Q: The target is a polymerase beta nucleotidyltransferase domain-containing protein from Actinomycetota, possibly just one domain of it: MILGLNYARGVAVSPADAAHRLRSAAVDGRLDALADVHSLSLVVMFGSASRGQPDARDLDIAVGARSRTGLDVVAVICALMDLVDSDRVDLLDLDRAGPVARQHALVPGEPLYEYRAGEFARQQMRASGQRLGTEWMRRLDLALMADHP

The starting design is a helical minibinder: SEEELEKAIKEAMEIIKKSAKGFKTDDPKKAKKLFHASAKSIFSLYQAAIEMGNKELVEELEDLFETLVEIYNSR

This is the structural model for those sequences.
Amino acid sequence: MILGLNYARGVAVSPADAAHRLRSAAVDGRLDALADVHSLSLVVMFGSASRGQPDARDLDIAVGARSRTGLDVVAVICALMDLVDSDRVDLLDLDRAGPVARQHALVPGEPLYEYRAGEFARQQMRASGQRLGTEWMRRLDLALMADHP
Amino acid sequence: SEEELEKAIKEAMEIIKKSAKGFKTDDPKKAKKLFHASAKSIFSLYQAAIEMGNKELVEELEDLFETLVEIYNSR
């Protein structure tokens, strides 16, 4: 055996177990340190793994950047995979995601890190407002479709 | 709907009032936990306002949420 079981070679970490590891990292400051290194404004866990479903395929993590220069997405996902000891991580960049994906992540999501107080709730409201802002357009589209036999 | 607006505003104001009192703790972890719980409660009212299509209530709840943030940051 290699130096110890902690290195996890040959150990499959389920997405649900990875979710627990991410929560632990949020509590003990490792996630805060990761967020500082990568200039993250928000880290949100969502999807079936976050709800503890044993057949989840991936751990879904949504992130936001502190600045308009954006994220090094490859560096961030690699750091998160190392943090939770799993390559089954699906990363959503909140600053590039569409309104449906943002809403799916933010409304039911579990916030694990905020750079400033209220960031998560602001993002939740923004995602809901983006949907409200397009609602008249959807109603118009449906009305036009109904007029075409 | 005016009755629904007044009730929701009153509920949000009570959340803020209780939070302002609770933010005066010496324990920053307790204050942060209370802030998250309070923000979640206000967001639930916000979602209901969106679903009703009540734009006035949506705007009022946004303003009340920013009041909660200001009180928390000022503690």
């Amino acid at each position: 055996m290699i130096l110890g079981l902690n290195y996890a070679r040959g150990v499959a970490v389920s997405p649900a177990d990875a979710a627990h590891r991410l929560r632990s990292a949020a509590v003990d400051g490792r996630l805060d340190a990761l967020a500082d290194v990568h200039s993250l404004s928000l880290v949100v866990m969502f999807g079936s793994a976050s709800r503890g479903q044993p057949d989840a395929r991936d751990l879904d993590i949504a992130v936001g950047a502190r600045s308009r220069t954006g994220l090094d997405v490859v560096a961030v996902i690699c750091a998160l995979m190392d943090l939770v000891d799993s390559d089954r991580v699906d990363l959503l960049d909140l600053d590039r995601a569409g309104p449906v994906a943002r809403q799916h992540a933010l409304v039911p999501g579990e916030p694990l890190y905020e750079y400033r107080a209220g960031e998560f709730a602001r993002q939740q409201m923004r995602a809901s407002g983006q949907r409200l802002g397009t609602e008249w357009m959807r109603r118009l589209d449906l009305a036009l479709m109904a007029d075409h036999p | 709907s005016e009755e629904e607006l007044e009730k929701a505003i009153k509920e949000a104001m009570e959340i803020i009032k209780k939070s302002a009192k609770g933010f005066k703790t010496d324990d920053p972890k307790k204050a942060k936990k209370l802030f998250h719980a309070s923000a979640k409660s206000i967001f639930s009212l916000y979602q209901a306002a969106i679903e009703m299509g009540n734009k006035e209530l949506v705007e009022e709840l946004e303003d009340l949420f920013e009041t909660l943030v200001e009180i928390y940051n000022s503690r």

What is the site like?

A: It is mostly helical. The target's V107, A121, R122, Q124, M125, S128, G129, R131 and L132 lie in helices, E114 in a strand, and A117 and G118 in a loop. The binder has 75 residues, so any higher number belongs to the target. Every structure and every verdict on binding here is computed, not measured. Each mutant is compared with its parent, the best design up to that point.

Q: What happens with F43L and Y46R in the binder's second helix, plus F65L in its third?

A: The mutant is predicted to impair binding. It removes three aromatic rings, but neither it nor the starting design can be placed reliably on the target, so contacts offer no explanation.

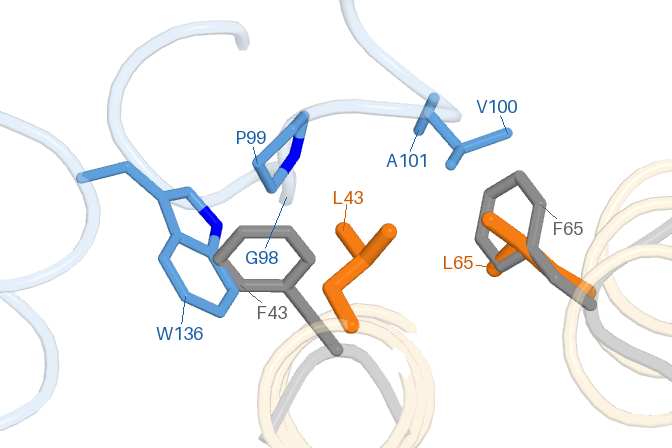
F43L and F65L near target G98, P99, V100, A101 and W136, with the old binder laid onto the new pose, old side chains gray, new ones orange and target residues blue. Throughout, dashed lines are the polar contacts of just the one model drawn; some don't hold up in repeat predictions, and the text doesn't count them.

Q: And F65Y with E66Q, neighbors in the third helix?

A: This pair is also predicted to impair binding. One substitution adds a hydroxyl and the other removes a negative charge. With the placement still uncertain, their effects cannot be traced.

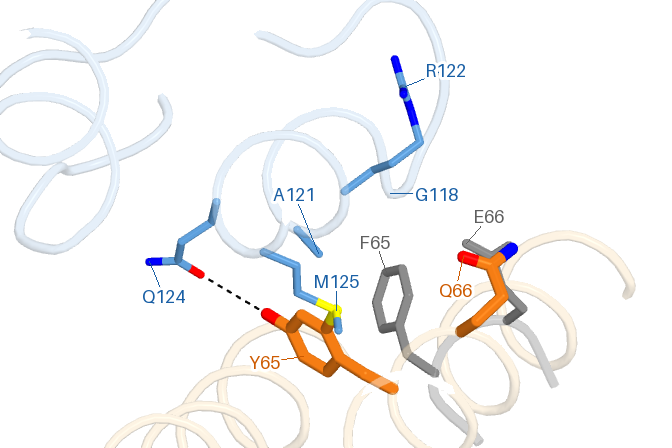
F65Y and E66Q with target G118, A121, R122, Q124 and M125.

Q: What about E66D alone?

A: It is predicted to impair binding. Aspartate keeps the charge on a shorter side chain, so reach may matter, though there is no dependable pose to show it.

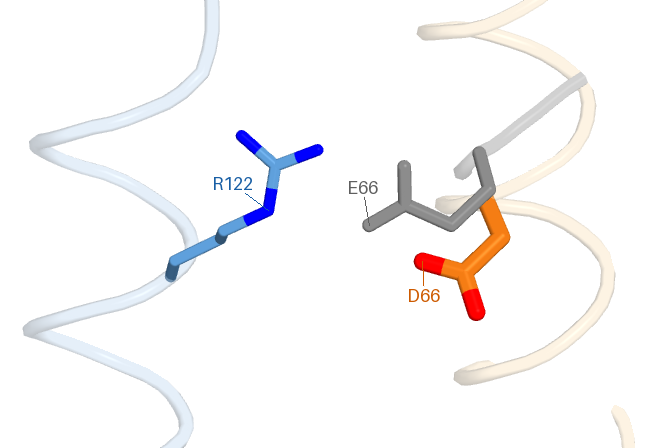
E66D with target R122.

Q: How does E66M compare?

A: Methionine, too, is predicted to impair binding. It is long and flexible but uncharged, and the complex remains unresolved. Neither length nor charge alone seems to replace glutamate, and the starting design stays the parent.

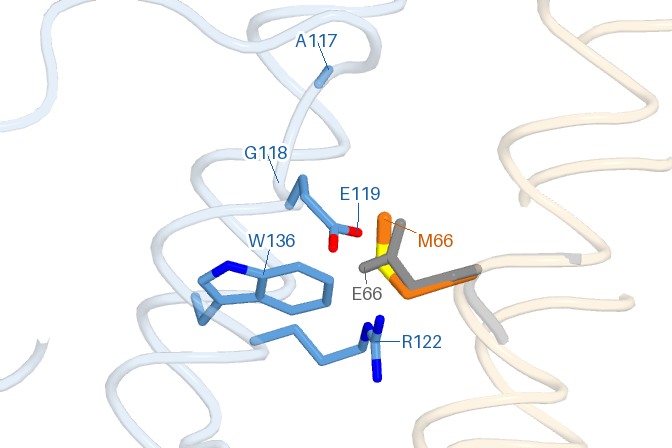
E66M near target A117, G118, E119, R122 and W136, with the old binder laid onto the new pose.

Q: What do F35K and A39Y in the second helix do alongside Y72F in the third?

A: Together they are predicted to impair binding. A ring becomes a charged chain, a small residue becomes bulky, and a hydroxyl disappears. No trustworthy interface emerges to tell these changes apart.

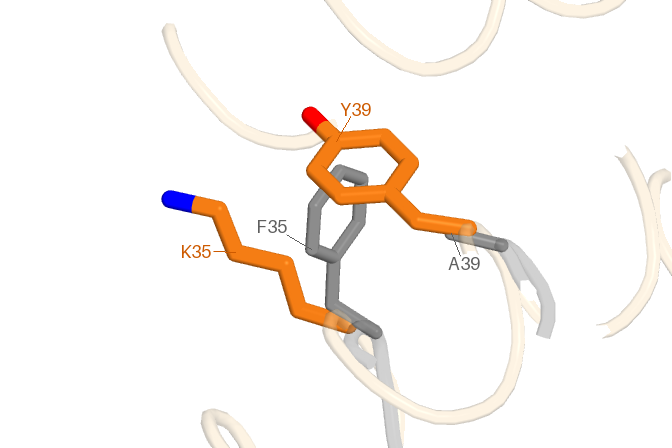
F35K and A39Y, with the old binder laid onto the new pose and no target residue close enough to draw.

Q: And F43N with Y46I?

A: Replacing these two rings is predicted to impair binding. Both new side chains are smaller, and asparagine is polar, but again the binder has no clear position from which to read a cause.

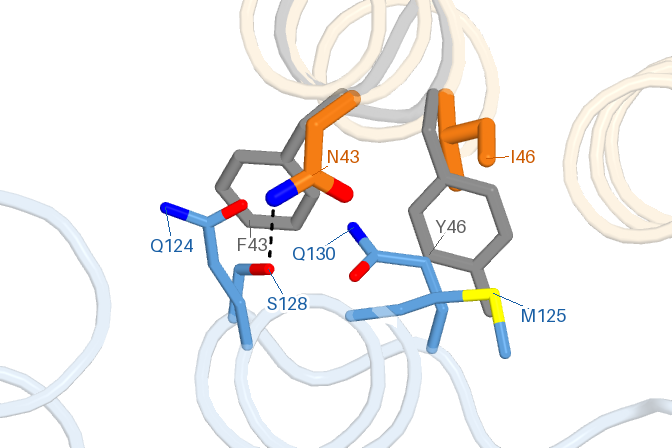
F43N and Y46I near target Q124, M125, S128 and Q130, with the old binder laid onto the new pose.

Q: What does N73E do, near the end of the third helix?

A: N73E is predicted to improve binding, and this mutant becomes the parent. The binder now takes a defined position, with its F35 against target A117 and G118, F43 against V107, Q124 and M125, and Y46 against M125. E73 itself only grazes A117, too little to explain the gain.

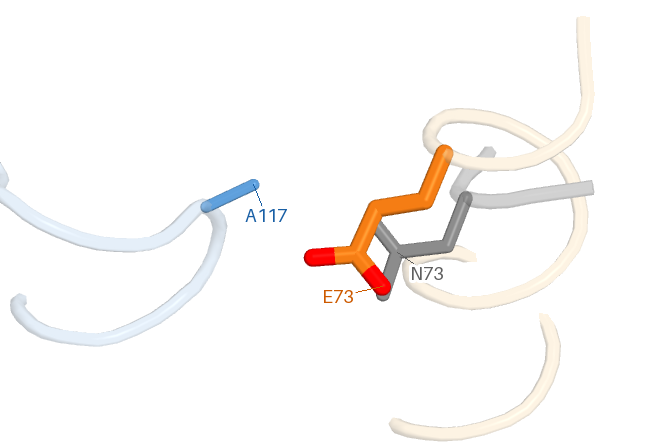
N73E with target A117.

Q: On that parent, what about F43M with E62D?

A: The pair is predicted to impair binding sharply. In the parent, F43 lies against target V107, Q124 and M125, while E62, in the third helix, just brushes M125. The mutant loses its defined position. Methionine may be a poor stand-in for a broad, rigid ring, though E62D could contribute.

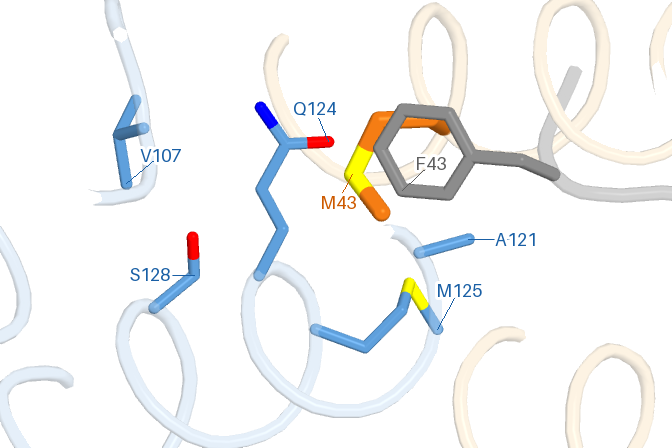
F43M with target V107, A121, Q124, M125 and S128.

Q: And V69S with E73Q, both in the third helix?

A: These are predicted to impair binding. The parent's V69 lightly touches target A117, G118 and R122, and E73 skims A117. With a polar serine and a neutral glutamine there, the placement becomes uncertain. Either lost nonpolar surface or lost charge could be responsible.

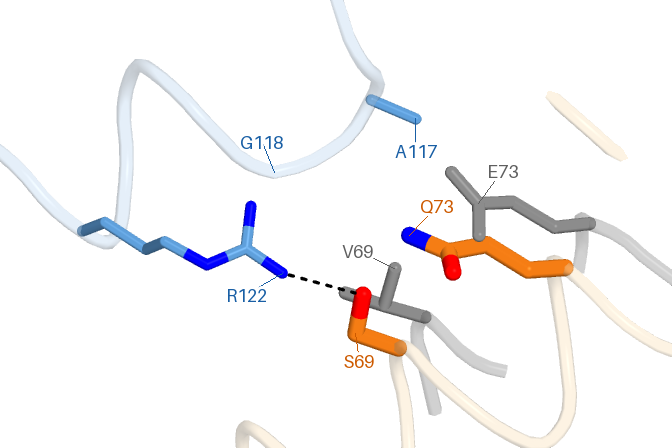
V69S and E73Q with target A117, G118 and R122.

Q: What comes of K29R, Y46P and E73L together?

A: They are predicted to impair binding severely. K29, early in the second helix, has no lasting target contact, and E73 has only its light touch on A117. Y46, however, rests on target M125 and hydrogen-bonds to its backbone. Proline cannot make that bond and tends to break helices, so it is the likeliest reason the pose dissolves, although it is not isolated.

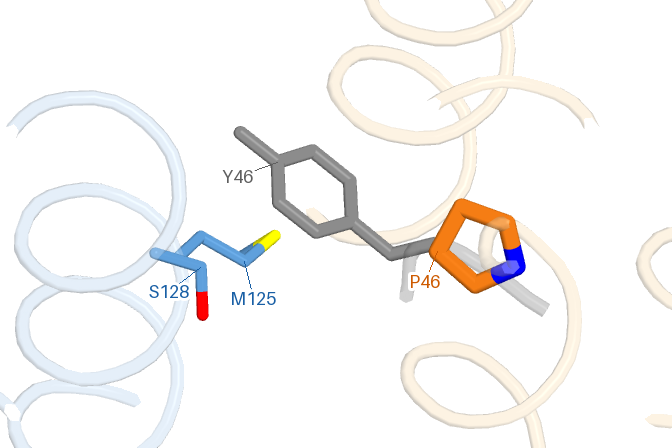
Y46P with target M125 and S128, the mutant laid onto the parent's pose.

Q: How about F35M with E73A?

A: This mutant is predicted to impair binding by a wide margin. The parent's F35 covers target A117 and G118, with E73 at the edge of A117, and the mutant has no reliable placement. A flat ring plausibly suits a loop with so little side chain, but the loss of E73 may count as well.

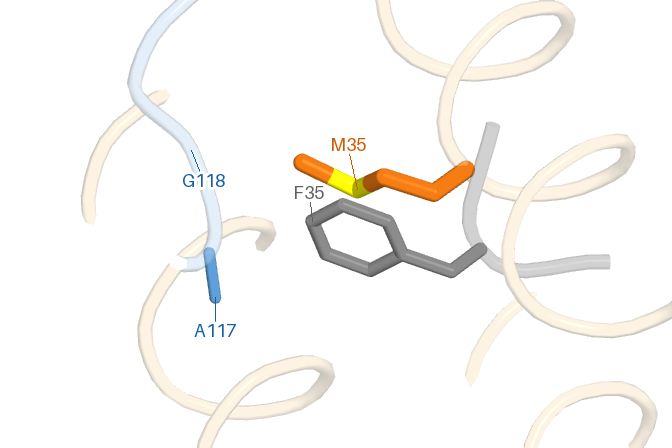
F35M with target A117 and G118.

Q: What about K30I and Q47E, both in the second helix?

A: The combination is predicted to improve binding, and both substitutions carry forward. Position 30 makes no persistent target contact before or after. Q47 grazes target V107, whereas E47 grazes S128 too, and the binder's F65 now settles against R122. A small shift in seating may be the benefit, but neither substitution can claim it alone.

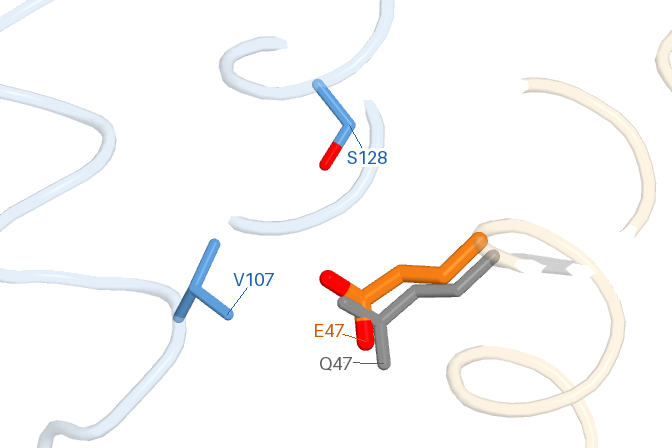
Q47E with target V107 and S128.

Q: And I50Q, farther along that helix?

A: On its own, it is predicted to impair binding strongly. I50 nestles against target S128 and L132, and with glutamine the binder no longer holds a clear position. The likely reason is that a polar amide makes a poor partner for the leucine's hydrocarbon side chain.

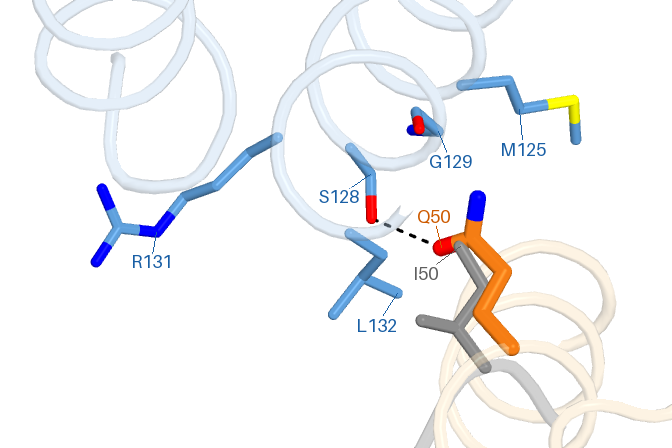
I50Q with target M125, S128, G129, R131 and L132.

Q: What happens with I50M and E66A?

A: The two are predicted to impair binding. M50 keeps the contact with target L132 but gives up S128. Meanwhile, E66 forms a salt bridge with target R122 in the parent, and A66 has no stable contact at all. The missing charge pair is a plausible cause, though methionine's fit may also matter.

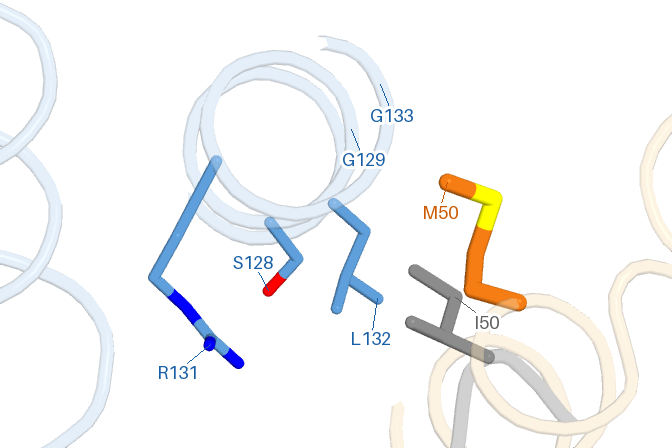
I50M with target S128, G129, R131, L132 and G133.

Q: What if F35W, F43T and Y46L come together?

A: This set is predicted to impair binding greatly. In this parent, F35 meets target A117 and G118, F43 meets V107, Q124 and M125, and Y46 leans on M125. Enlarging the first ring and removing the others leaves no dependable pose. That suggests the aromatic face matters, without showing which ring matters most.

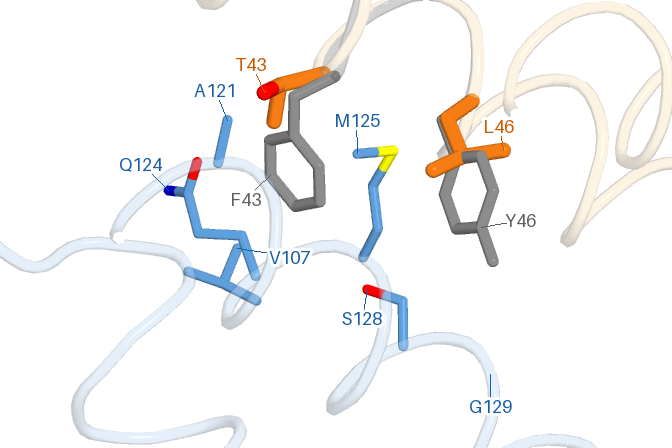
F43T and Y46L with target V107, A121, Q124, M125, S128 and G129, the mutant laid onto the parent's pose.

Q: And L5K in the first helix, with A39L and I50V?

A: These are predicted to improve binding, giving a new parent. Residue 5 has no regular target contact in either form. A39 only just reaches target A121, while L39 sits snugly against it, perhaps filling spare room. V50 stays nonpolar and keeps L132, though it loses S128, and F35 loses G118. The leucine is an appealing explanation, but the gain belongs to the group.

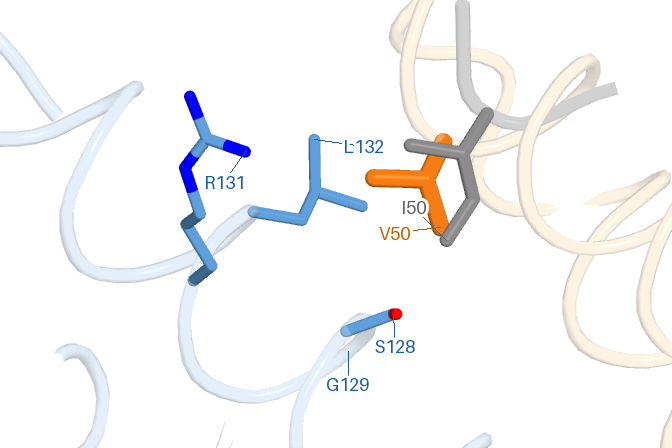
I50V with target S128, G129, R131 and L132.

Q: What do F43L and E66L do to that design?

A: They are predicted to impair binding heavily. The parent's F43 spans target V107, Q124, M125 and S128, and E66 pairs with R122. Leucine has neither the ring's breadth nor the glutamate's charge, which may be why the mutant cannot be placed with confidence.

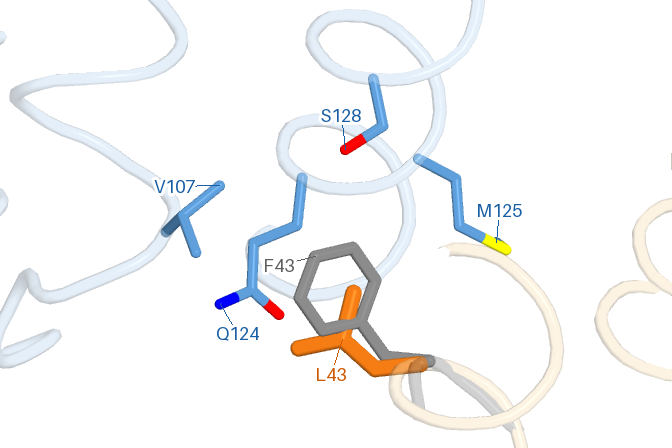
F43L with target V107, Q124, M125 and S128, the mutant laid onto the parent's pose.

Q: And F43L with Y46M?

A: This pairing is likewise predicted to impair binding substantially. The binder keeps a pose, in which L43 retains target Q124 and M125 but loses V107 and S128. M46 lies against M125 and S128 as tyrosine does, but lacks its hydrogen bond to the M125 backbone. Elsewhere, the binder's F35 regains G118, I42 meets M125 and E47 hydrogen-bonds to S128. These additions apparently do not make up for the two rings.

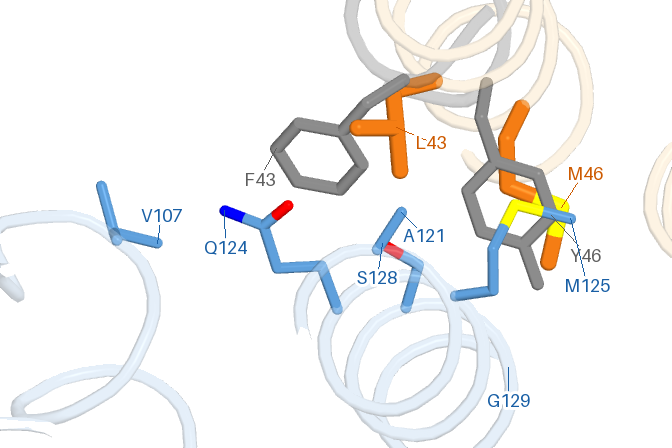
F43L and Y46M with target V107, A121, Q124, M125, S128 and G129.

Q: What about E51D in the second helix with V58A in the third?

A: The mutant is predicted to improve binding, and both substitutions are kept. Neither E51 nor V58 has a consistent target contact in the parent. Now D51 forms a salt bridge with target R131, A58 brushes L132, and the binder's K55 comes to rest against L132. The shorter acid may position its charge better, and alanine may allow a closer approach, but their shares are not separated.

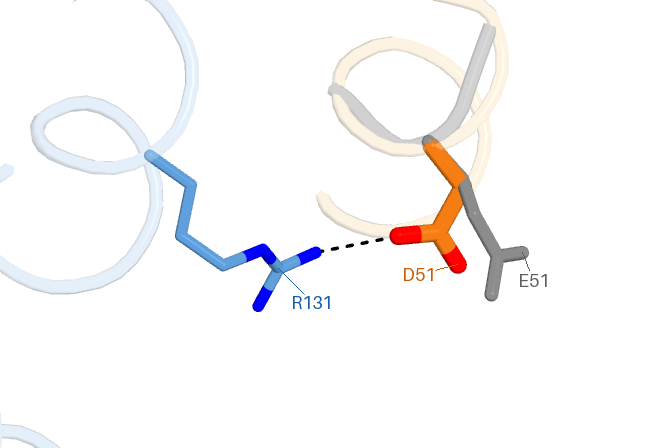
E51D with target R131.

Q: Which design is best overall?

A: The one just described, which is predicted to improve binding greatly over the start and has a confidently modelled interface. It carries L5K, K30I, A39L, Q47E, I50V, E51D, V58A and N73E: SEEEKEKAIKEAMEIIKKSAKGFKTDDPKIAKKLFHASLKSIFSLYEAAVDMGNKELAEELEDLFETLVEIYESR

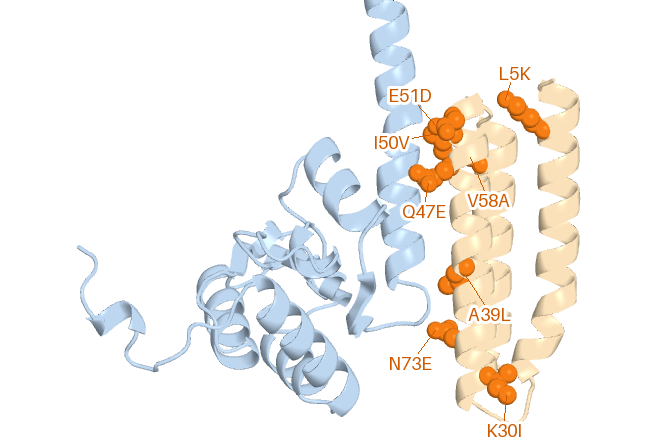
The whole final complex, with the target pale blue, the binder pale orange and side chains that differ from the start shown as orange spheres.

Q: What does this target want from a binder?

A: The predictions favor an aromatic core around the target's M125, supplied by the binder's second and third helices. F43 covers V107, Q124 and M125. Y46 lies along M125, S128 and G129 and hydrogen-bonds to the M125 backbone. F65 spans G118, A121, R122 and M125.

Around that core, they favor a leucine at binder position 39 against A121 and a nonpolar residue such as valine at 50 against S128 and L132, with K55 also against L132. At the target's loop, F35 covers A117 and G118, while Y72 and E73 adjoin A117. Glutamate at 73 is favored over asparagine, for reasons the contacts leave unclear. The target's arginines take acidic partners, E66 for R122 and D51 for R131.

The predictions argue against glutamine at 50, shortening or neutralizing E66, proline within the second helix, and replacing the rings at 35, 43, 46 or 65. The evidence against the proline and the ring replacements comes only from combined substitutions, so it supports keeping the aromatic face intact more firmly than it ranks any single ring.